# A minibinder for a glutaredoxin domain-containing protein

The target is a glutaredoxin domain-containing protein from Candidatus Omnitrophica bacterium 4484_70.2.

Target sequence: MTNLKKDIYLKLMEEIILFSGEGCPACDEVKKHLKNPSRIKIVDVTKDEDYARLAFENDILAIPTVAIKTSDGIKKCELKFEGNTVKAKCGNKEIIL

Starting binder sequence: SPPPPSGGSPFTAQKWRKLLQMVLKVLGLDPAALDAFDDEELEELGEEVFKAWVAAMHSKEKKKKLKKKLKKKLKKKA

In silico complex, binder last:
């Protein structure tokens, strides 16, 4: 398998999701500090029932929450604010948002 | 073939029990109160609470209203 095919496969299998909603000041704060907003699927659980069920199904009961969706399911990440930067720690991996 | 979308629950009763226990804990209610519910009752309560929780998860006021409603339902069942 070539490196290009592997990279495409991994990208298609990983999706960064920000579970968000209206009337959520903490959610607004995360959105303001995103450095790569085009790489993040921002969903509104108060308006999109399919994403609300996905969150609930994966024990995500609070917003804002960042998670990585893969073929194996959803992995919840820990949000960290470092100065003006928001990071997500997803297991051993840190992602600048 | 997938189950019909209307009226059916996408979660098992066991999954609903876990989710409802977590919601009760967050609201400061006793999760053991769910022990009185059978599988069908858990699925029914779960769908109701899910919709209410989605609307309430970002609001302390709405969580307080949901807690009050749930307290009444749990008391009636006990």
């Amino acid at each position: 398998m070539t490196n290009l095919k592997k990279d495409i496969y991994l990208k298609l299998m990983e999706e960064i999701i920000l579970f968000s909603g209206e009337g959520c000041p903490a959610c607004d704060e995360v959105k303001k500090h995103l450095k790569n907003p085009s790489r993040i699927k921002i969903v509104d659980v108060t308006k999109d029932e399919d994403y609300a069920r996905l969150a609930f199904e994966n024990d995500i009961l609070a917003i804002p929450t960042v998670a990585i969706k893969t073929s194996d399911g959803i992995k919840k990440c820990e949000l960290k604010f470092e100065g003006n930067t928001v990071k997500a720690k997803c297991g051993n991996k840190e992602i600048i948002l | 073939s997938p189950p019909p979308p209307s009226g059916g629950s996408p979660f098992t009763a066991q999954k609903w029990r876990k989710l409802l226990q977590m919601v009760l804990k967050v609201l400061g209610l006793d999760p053991a109160a769910l022990d009185a519910f059978d599988d069908e009752e858990l699925e029914e309560l779960g769908e109701e609470v899910f919709k209410a929780w989605v609307a309430a998860m970002h609001s302390k006021e709405k969580k307080k209203k949901l807690k009050k409603k749930l307290k009444k339902k749990l008391k009636k069942k006990a």

All structures and outcomes described here are computed predictions, not experimental measurements.

## 1. His58Lys

Binder His58, in the loop after helix 3, hydrogen-bonds to the backbone of target Glu22 and rests against Gly23 and Ile63. With lysine in its place, computed binding goes down. The candidate has no reliably predicted pose, so the cause is uncertain, but a flexible cation may fit these target loops less well than a compact ring.

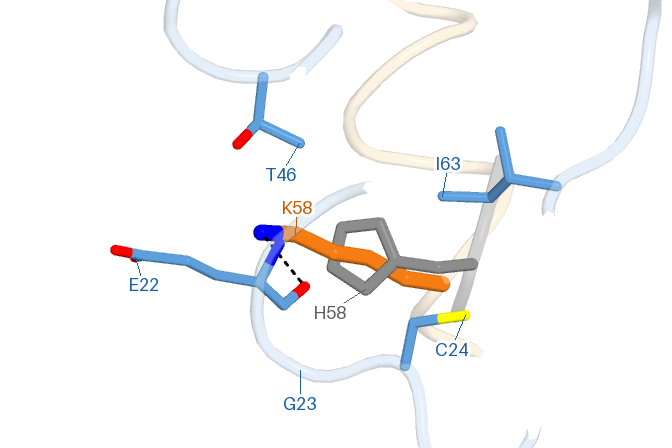
His58Lys near target Glu22, Gly23 and Ile63, with the old side chain gray, the new one orange and target residues blue. Dashes in these pictures mark polar contacts in a single prediction; some don't hold up in repeat predictions, and the text doesn't count them.

## 2. Phe50Trp

Binder Phe50, on helix 3, lies against Glu49, Ala52, Arg53 and Phe56 of a target helix. The tryptophan candidate ranks lower than the parent sequence, the best design so far. The model cannot place it with confidence; the larger indole may be too bulky for the space beside that helix.

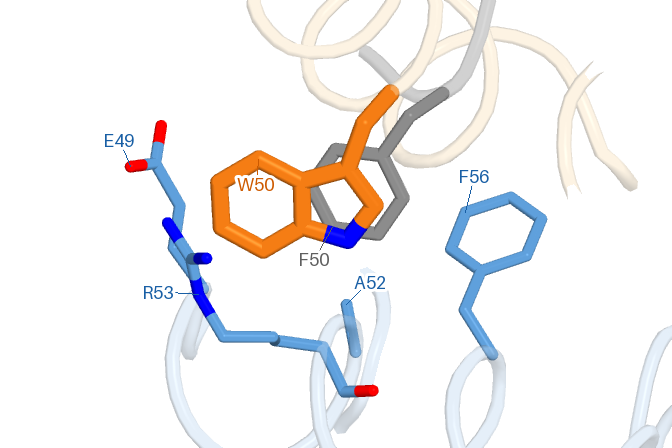
Phe50Trp beside target Glu49, Ala52, Arg53 and Phe56.

## 3. Phe11Tyr and Val26Asn

Phe11, in a binder loop, touches target Phe56 and Glu57, while Val26 on binder helix 1 has no steady partner on the target. With tyrosine and asparagine at these positions, computed binding goes up sharply, and the candidate becomes the parent sequence.

Tyr11 stays against target Glu57 and adds a hydrogen bond to it, which the phenylalanine side chain cannot make. Asn26 reaches target Leu61. Farther away, binder Met57 gains contact with target Ala62 and a backbone-to-backbone hydrogen bond with Ile63. Binder Lys15 loses its packing and hydrogen bond with target Glu57, and binder His58 its bond to target Glu22. The new hydrogen bonds plausibly secure both ends of the interface, though neither substitution can be credited alone.

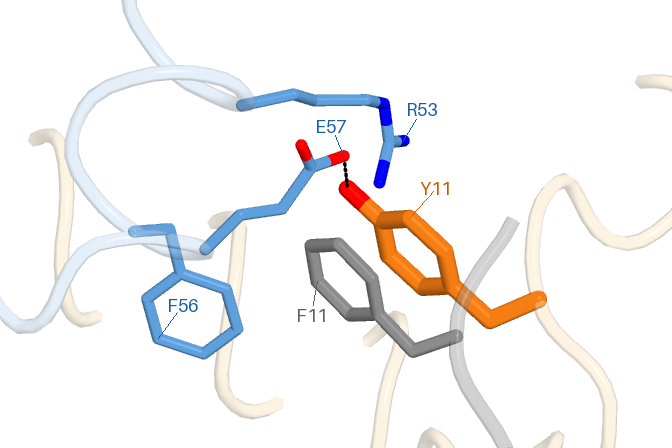
Phe11Tyr with target Arg53, Phe56 and Glu57.

## 4. Phe50Pro

Proline replaces the binder ring that covers target Glu49, Ala52, Arg53 and Phe56. By the model, this candidate is far less likely to bind, and no dependable pose emerges. Proline removes the aromatic surface and lacks the amide hydrogen that a helix uses, so both packing and the shape of helix 3 probably suffer.

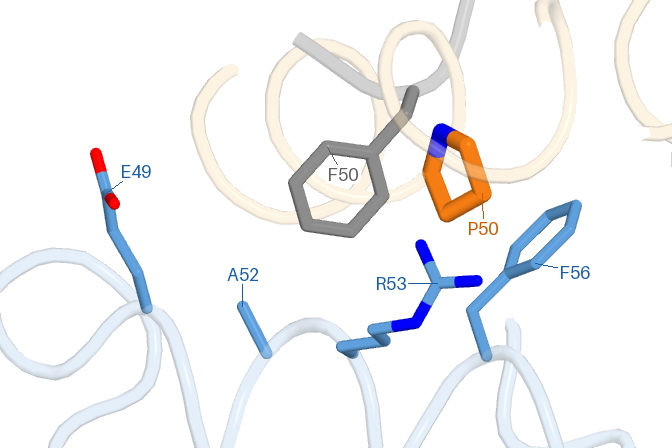
Phe50Pro facing target Glu49, Ala52, Arg53 and Phe56.

## 5. Val23Ile and Phe50Tyr

Binder Val23 on helix 1 and Phe50 both touch target Phe56, with Phe50 also meeting Glu49, Ala52 and Arg53. The substitutions add a carbon to the first and a hydroxyl to the second. The candidate ranks far lower, and its placement is uncertain. Crowding around target Phe56 is possible, but the two effects cannot be separated.

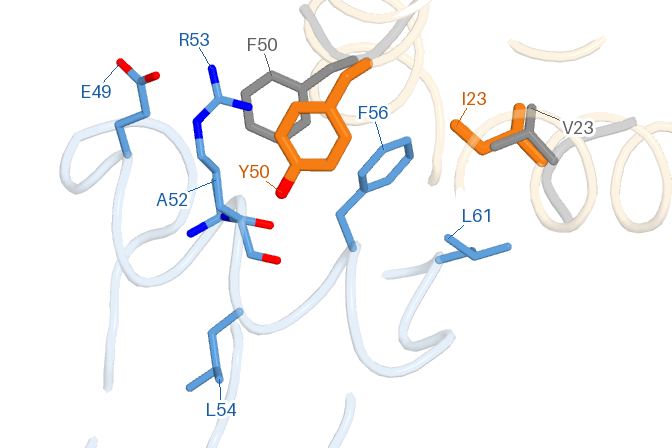
Phe50Tyr and Val23Ile, laid onto the parent's pose, near target Ala52, Arg53, Phe56 and Leu61.

## 6. Phe50Leu

Leucine keeps binder position 50 hydrophobic where phenylalanine meets the target helix around Ala52 and Phe56. Computed binding falls steeply, leaving no trustworthy pose. Hydrophobicity alone appears insufficient: a smaller, branched side chain probably cannot cover the surface that a flat ring does.

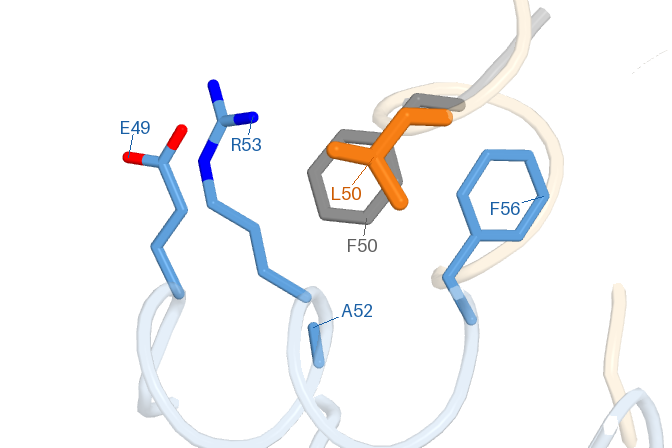
Phe50Leu next to target Glu49, Ala52, Arg53 and Phe56.

## 7. Trp16Asp and Val54Leu

Trp16 on binder helix 1 leans on target Phe56, and Val54 on binder helix 3 only grazes target Val45, Thr46 and Ala52. Changing them to aspartate and leucine makes the design much less likely to bind, by the model. Its contacts cannot be assigned reliably. A carboxylate is a poor partner for a phenyl ring and leucine needs more room than valine, so either change could be responsible.

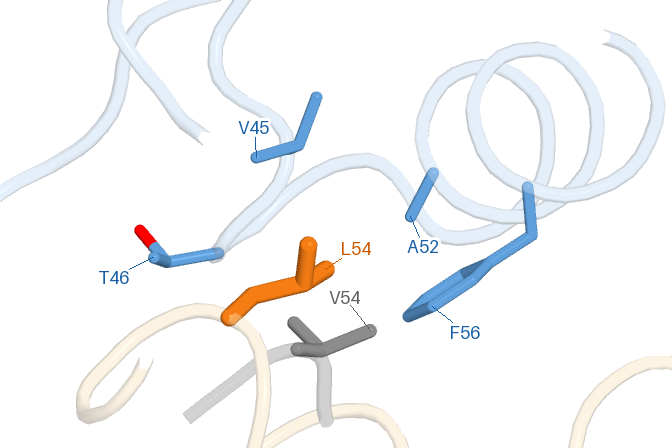
Val54Leu among target Val45, Thr46, Ala52 and Phe56.

## 8. Met22Arg

Met22, on binder helix 1, rests against Asp59 in a target loop. With arginine here the candidate ranks higher and becomes the parent sequence.

Arg22 keeps the contact with target Asp59 and donates a hydrogen bond to the backbone of target Glu57. Binder Val54 also settles against target Ala52. Arginine offers a long chain for packing, as methionine does, but ends in a charged donor group that likely suits this acidic stretch. No salt bridge with Asp59 is predicted, so the backbone bond is the clearest local gain.

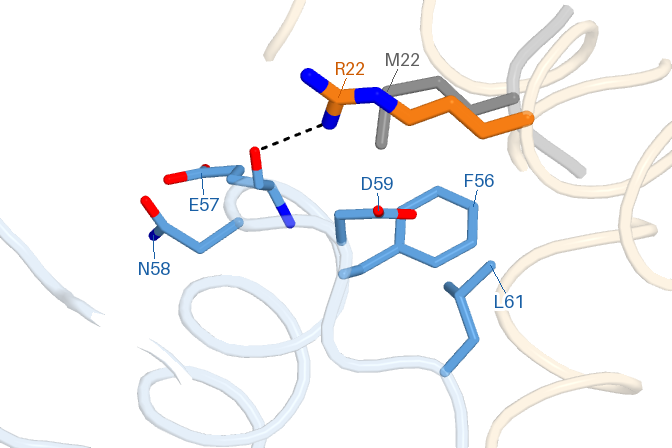
Met22Arg alongside target Glu57, Asn58 and Asp59.

## 9. Leu19Ile and Phe50Tyr

Isoleucine replaces binder Leu19, which touches target Phe56 and Glu57 from helix 1, and tyrosine replaces binder Phe50 against the target helix. The result is a large drop in computed binding. Ile19 keeps target Phe56 but loses Glu57; Tyr50 keeps target Ala52, Arg53 and Phe56 but loses Glu49. Binder Met57 picks up target Val45. Both candidates with Tyr50 fare badly, which casts suspicion on the hydroxyl, although neither isolates it.

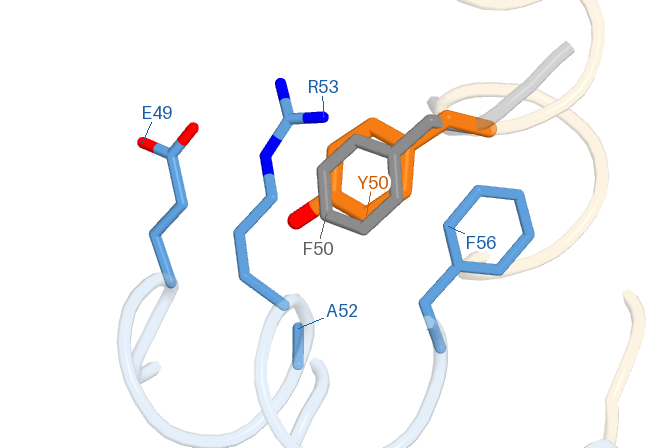
Phe50Tyr with target Glu49, Ala52, Arg53 and Phe56.

## 10. Trp16Met and Trp53Tyr

Both binder tryptophans contact target Phe56, and Trp53, on helix 3, also lies against target Leu61 and hydrogen-bonds to its backbone. With methionine at 16 and tyrosine at 53, computed binding is essentially unchanged, and the parent sequence is retained.

The new residues keep the same packing partners, while the hydrogen bond moves to the backbone of target Ile60. Binder Tyr11 gains contact with target Arg53 and Phe56, binder Asn26 bonds to target Asp59, and binder His58 loses a bond to the target Gly23 backbone. The pair is probably tolerated because it preserves nonpolar surface and a hydrogen-bond donor.

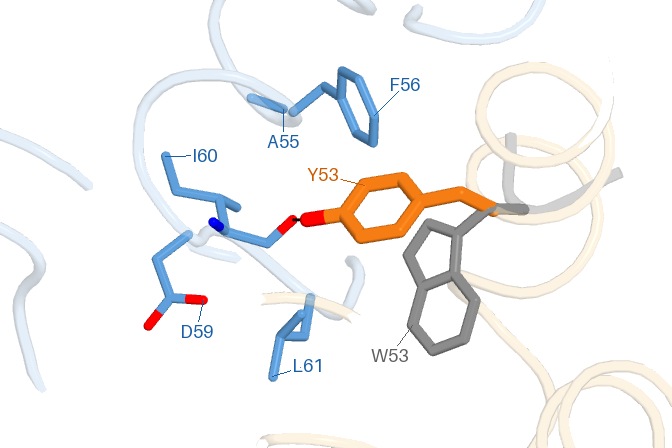
Trp53Tyr near target Phe56, Ile60 and Leu61.

## 11. Leu19His and Asn26Tyr

On binder helix 1, Leu19 meets target Phe56 and Glu57, and Asn26 meets target Leu61. The candidate carrying histidine and tyrosine ranks lower. Both new side chains keep those partners, and binder Met57 adds target Val45, so the contacts do not explain the decline.

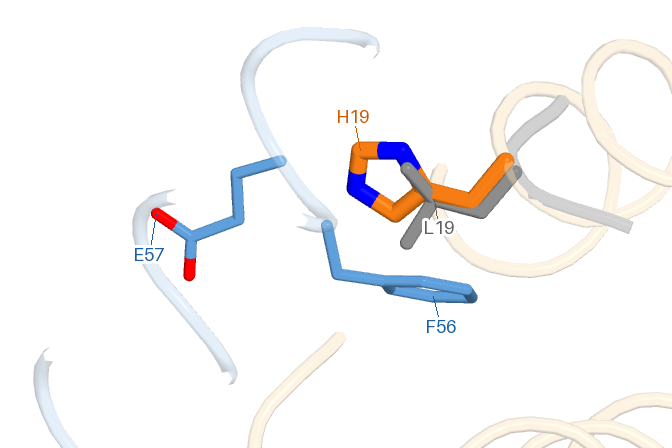
Leu19His beside target Phe56 and Glu57.

## 12. Tyr11Ala and Met57Pro

Binder Tyr11 hydrogen-bonds to target Glu57. Met57, at the end of binder helix 3, lies along target Leu61, Ala62 and Ile63 and pairs its backbone with that of Ile63. Alanine and proline at these positions send computed binding far down.

Ala11 makes no lasting contact. Pro57 touches target Val45, Thr46 and Ile63 without the backbone bond. Binder Trp53 gains target Val45 and Ala52, while binder Val54 loses Ala52. Losing hydrogen bonds at both ends of the interface likely outweighs the new packing.

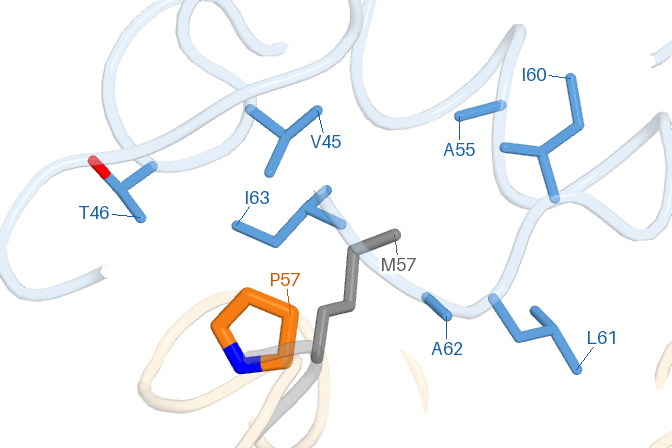
Met57Pro among target Val45, Thr46, Leu61, Ala62 and Ile63.

## 13. His58Lys

In the current parent sequence, binder His58 bonds to the backbone of target Gly23 and touches Cys24 and Ile63. Lysine makes this design less likely to bind, by the model. Lys58 bonds instead to the backbone of target Glu22 and touches Thr46 and Ile63. Binder Met57 gains target Val45, and binder Val54 leaves target Ala52. A decline in two backgrounds suggests that the ring fits these loops better than lysine does.

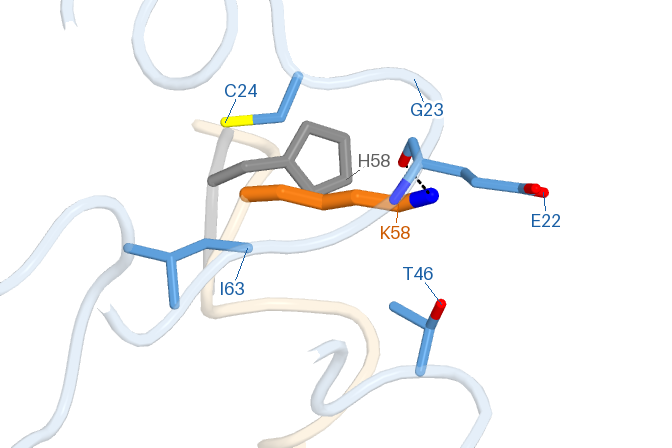
His58Lys with target Glu22, Gly23, Cys24, Thr46 and Ile63.

## 14. Tyr11Glu

Glutamate replaces binder Tyr11, which both touches and hydrogen-bonds to target Glu57. The candidate ranks far below the parent sequence. Glu11 finds no stable partner, plausibly because target Glu57 repels it. The disturbance spreads: binder Trp16 shifts from target Phe56 to Arg53, and binder Glu47 comes near the like-charged target Glu49. Binder Val54 loses target Ala52 and binder Met57 its backbone bond to target Ile63, though binder Arg22 gains a bond to the target Phe56 backbone. Tyr11 thus appears to help position the whole binder.

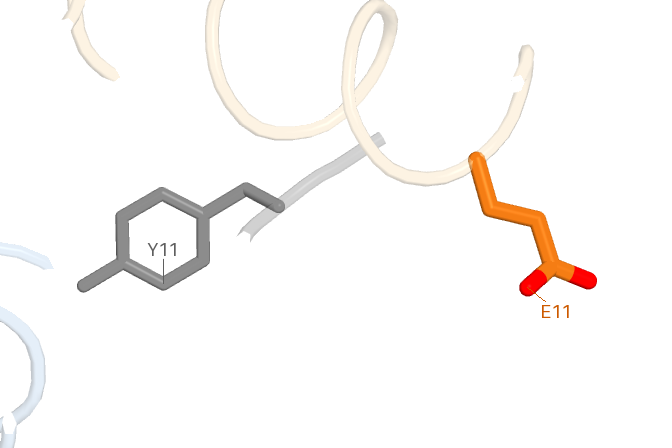
Tyr11Glu, with the parent binder laid onto the new pose and no target residue near enough to draw.

## 15. Leu19Arg and Val54Ala

Binder Leu19 sits against target Phe56 and Glu57, and binder Val54 against target Val45 and Ala52. When they become arginine and alanine, computed binding drops heavily, and the model settles on no convincing pose. Arginine may bring charge into the nonpolar cluster around target Phe56, while alanine may leave a gap.

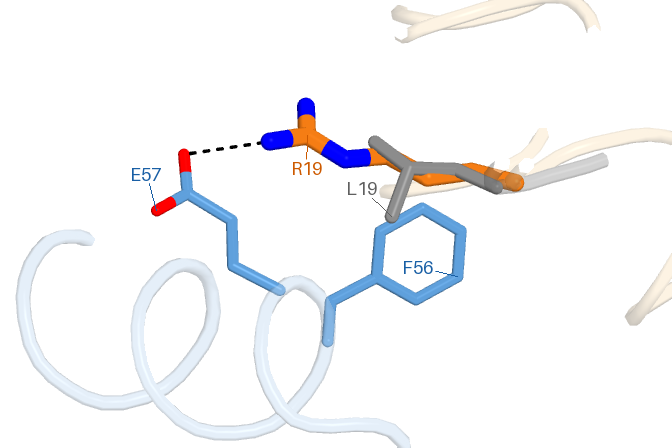
Leu19Arg near target Phe56 and Glu57.

## 16. Phe50His

Histidine puts a smaller, polar ring where binder Phe50 contacts target Glu49, Ala52, Arg53 and Phe56. By the model, the candidate is far less likely to bind. His50 hydrogen-bonds to target Glu49 and still touches the others, but the bond apparently does not repay the lost nonpolar surface and the cost of shielding a polar ring from water.

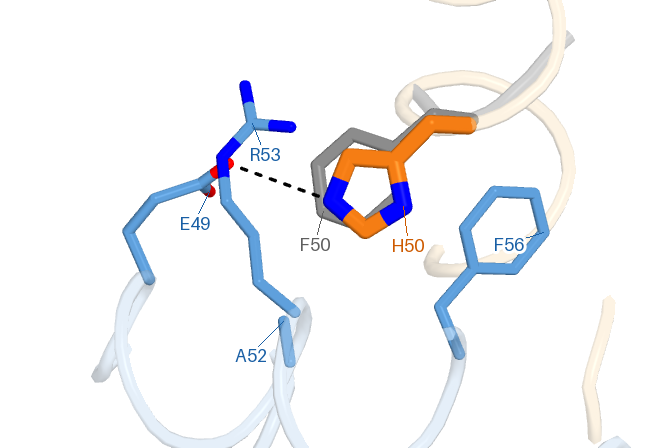
Phe50His facing target Glu49, Ala52, Arg53 and Phe56.

## 17. Glu47Lys and Met57Lys

On binder helix 3, Glu47 forms a salt bridge with target Arg53, and Met57 lines the target loop from Leu61 to Ile63. With lysine at both positions the candidate ranks much lower, and its pose is unresolved. Lys47 would turn attraction into repulsion, and Lys57 would set a charge against nonpolar side chains; either or both may account for the loss.

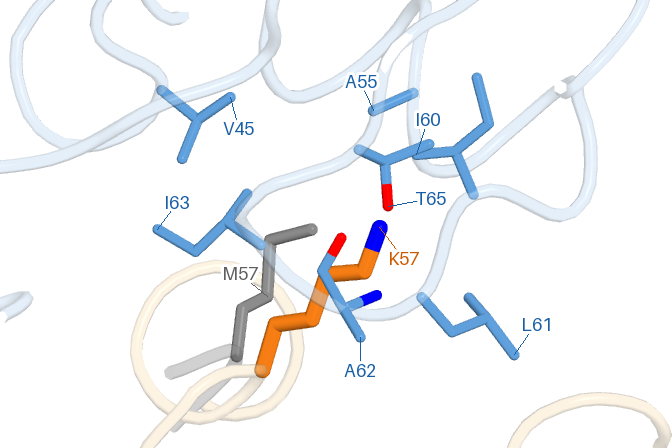
Met57Lys, laid onto the parent's pose, near target Val45, Leu61, Ala62 and Ile63.

## The resulting design

Candidate 8 is the best overall. It carries Phe11Tyr, Met22Arg and Val26Asn, and ranks far higher than the starting design in predicted binding, with a confidently modelled interface.

Final binder sequence: SPPPPSGGSPYTAQKWRKLLQRVLKNLGLDPAALDAFDDEELEELGEEVFKAWVAAMHSKEKKKKLKKKLKKKLKKKA

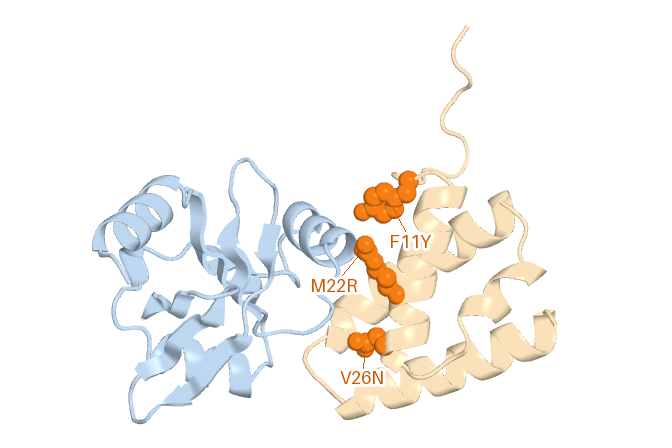
The final complex, with the target pale blue, the binder pale orange and side chains that differ from the start as orange spheres.

## What this target wants from a binder

The predictions favor a nonpolar cluster around target Phe56, built from binder Trp16, Leu19, Val23, Phe50 and Trp53. Position 50 appears to need a plain phenyl ring, since larger, aliphatic, polar and helix-breaking replacements all rank lower. Positions 16 and 53 are more forgiving and accept methionine and tyrosine together.

Around this cluster, the model favors hydrogen-bond donors facing target Glu57 and Asp59: tyrosine at binder position 11 and arginine at 22. Binder Asn26 beside target Leu61, Glu47 opposite target Arg53 and Val54 against target Val45 and Ala52 belong to the preferred arrangement, though none is tested alone. At the target loops around Gly23 and Ile63, the preference is for binder Met57, with its backbone hydrogen bond, and for histidine over lysine at 58.

The predictions argue against an acid at binder position 11 and proline in helix 3. Less directly, because the evidence comes from paired substitutions, they also disfavor charge at positions 16, 19 and 57 and a reversed charge at 47.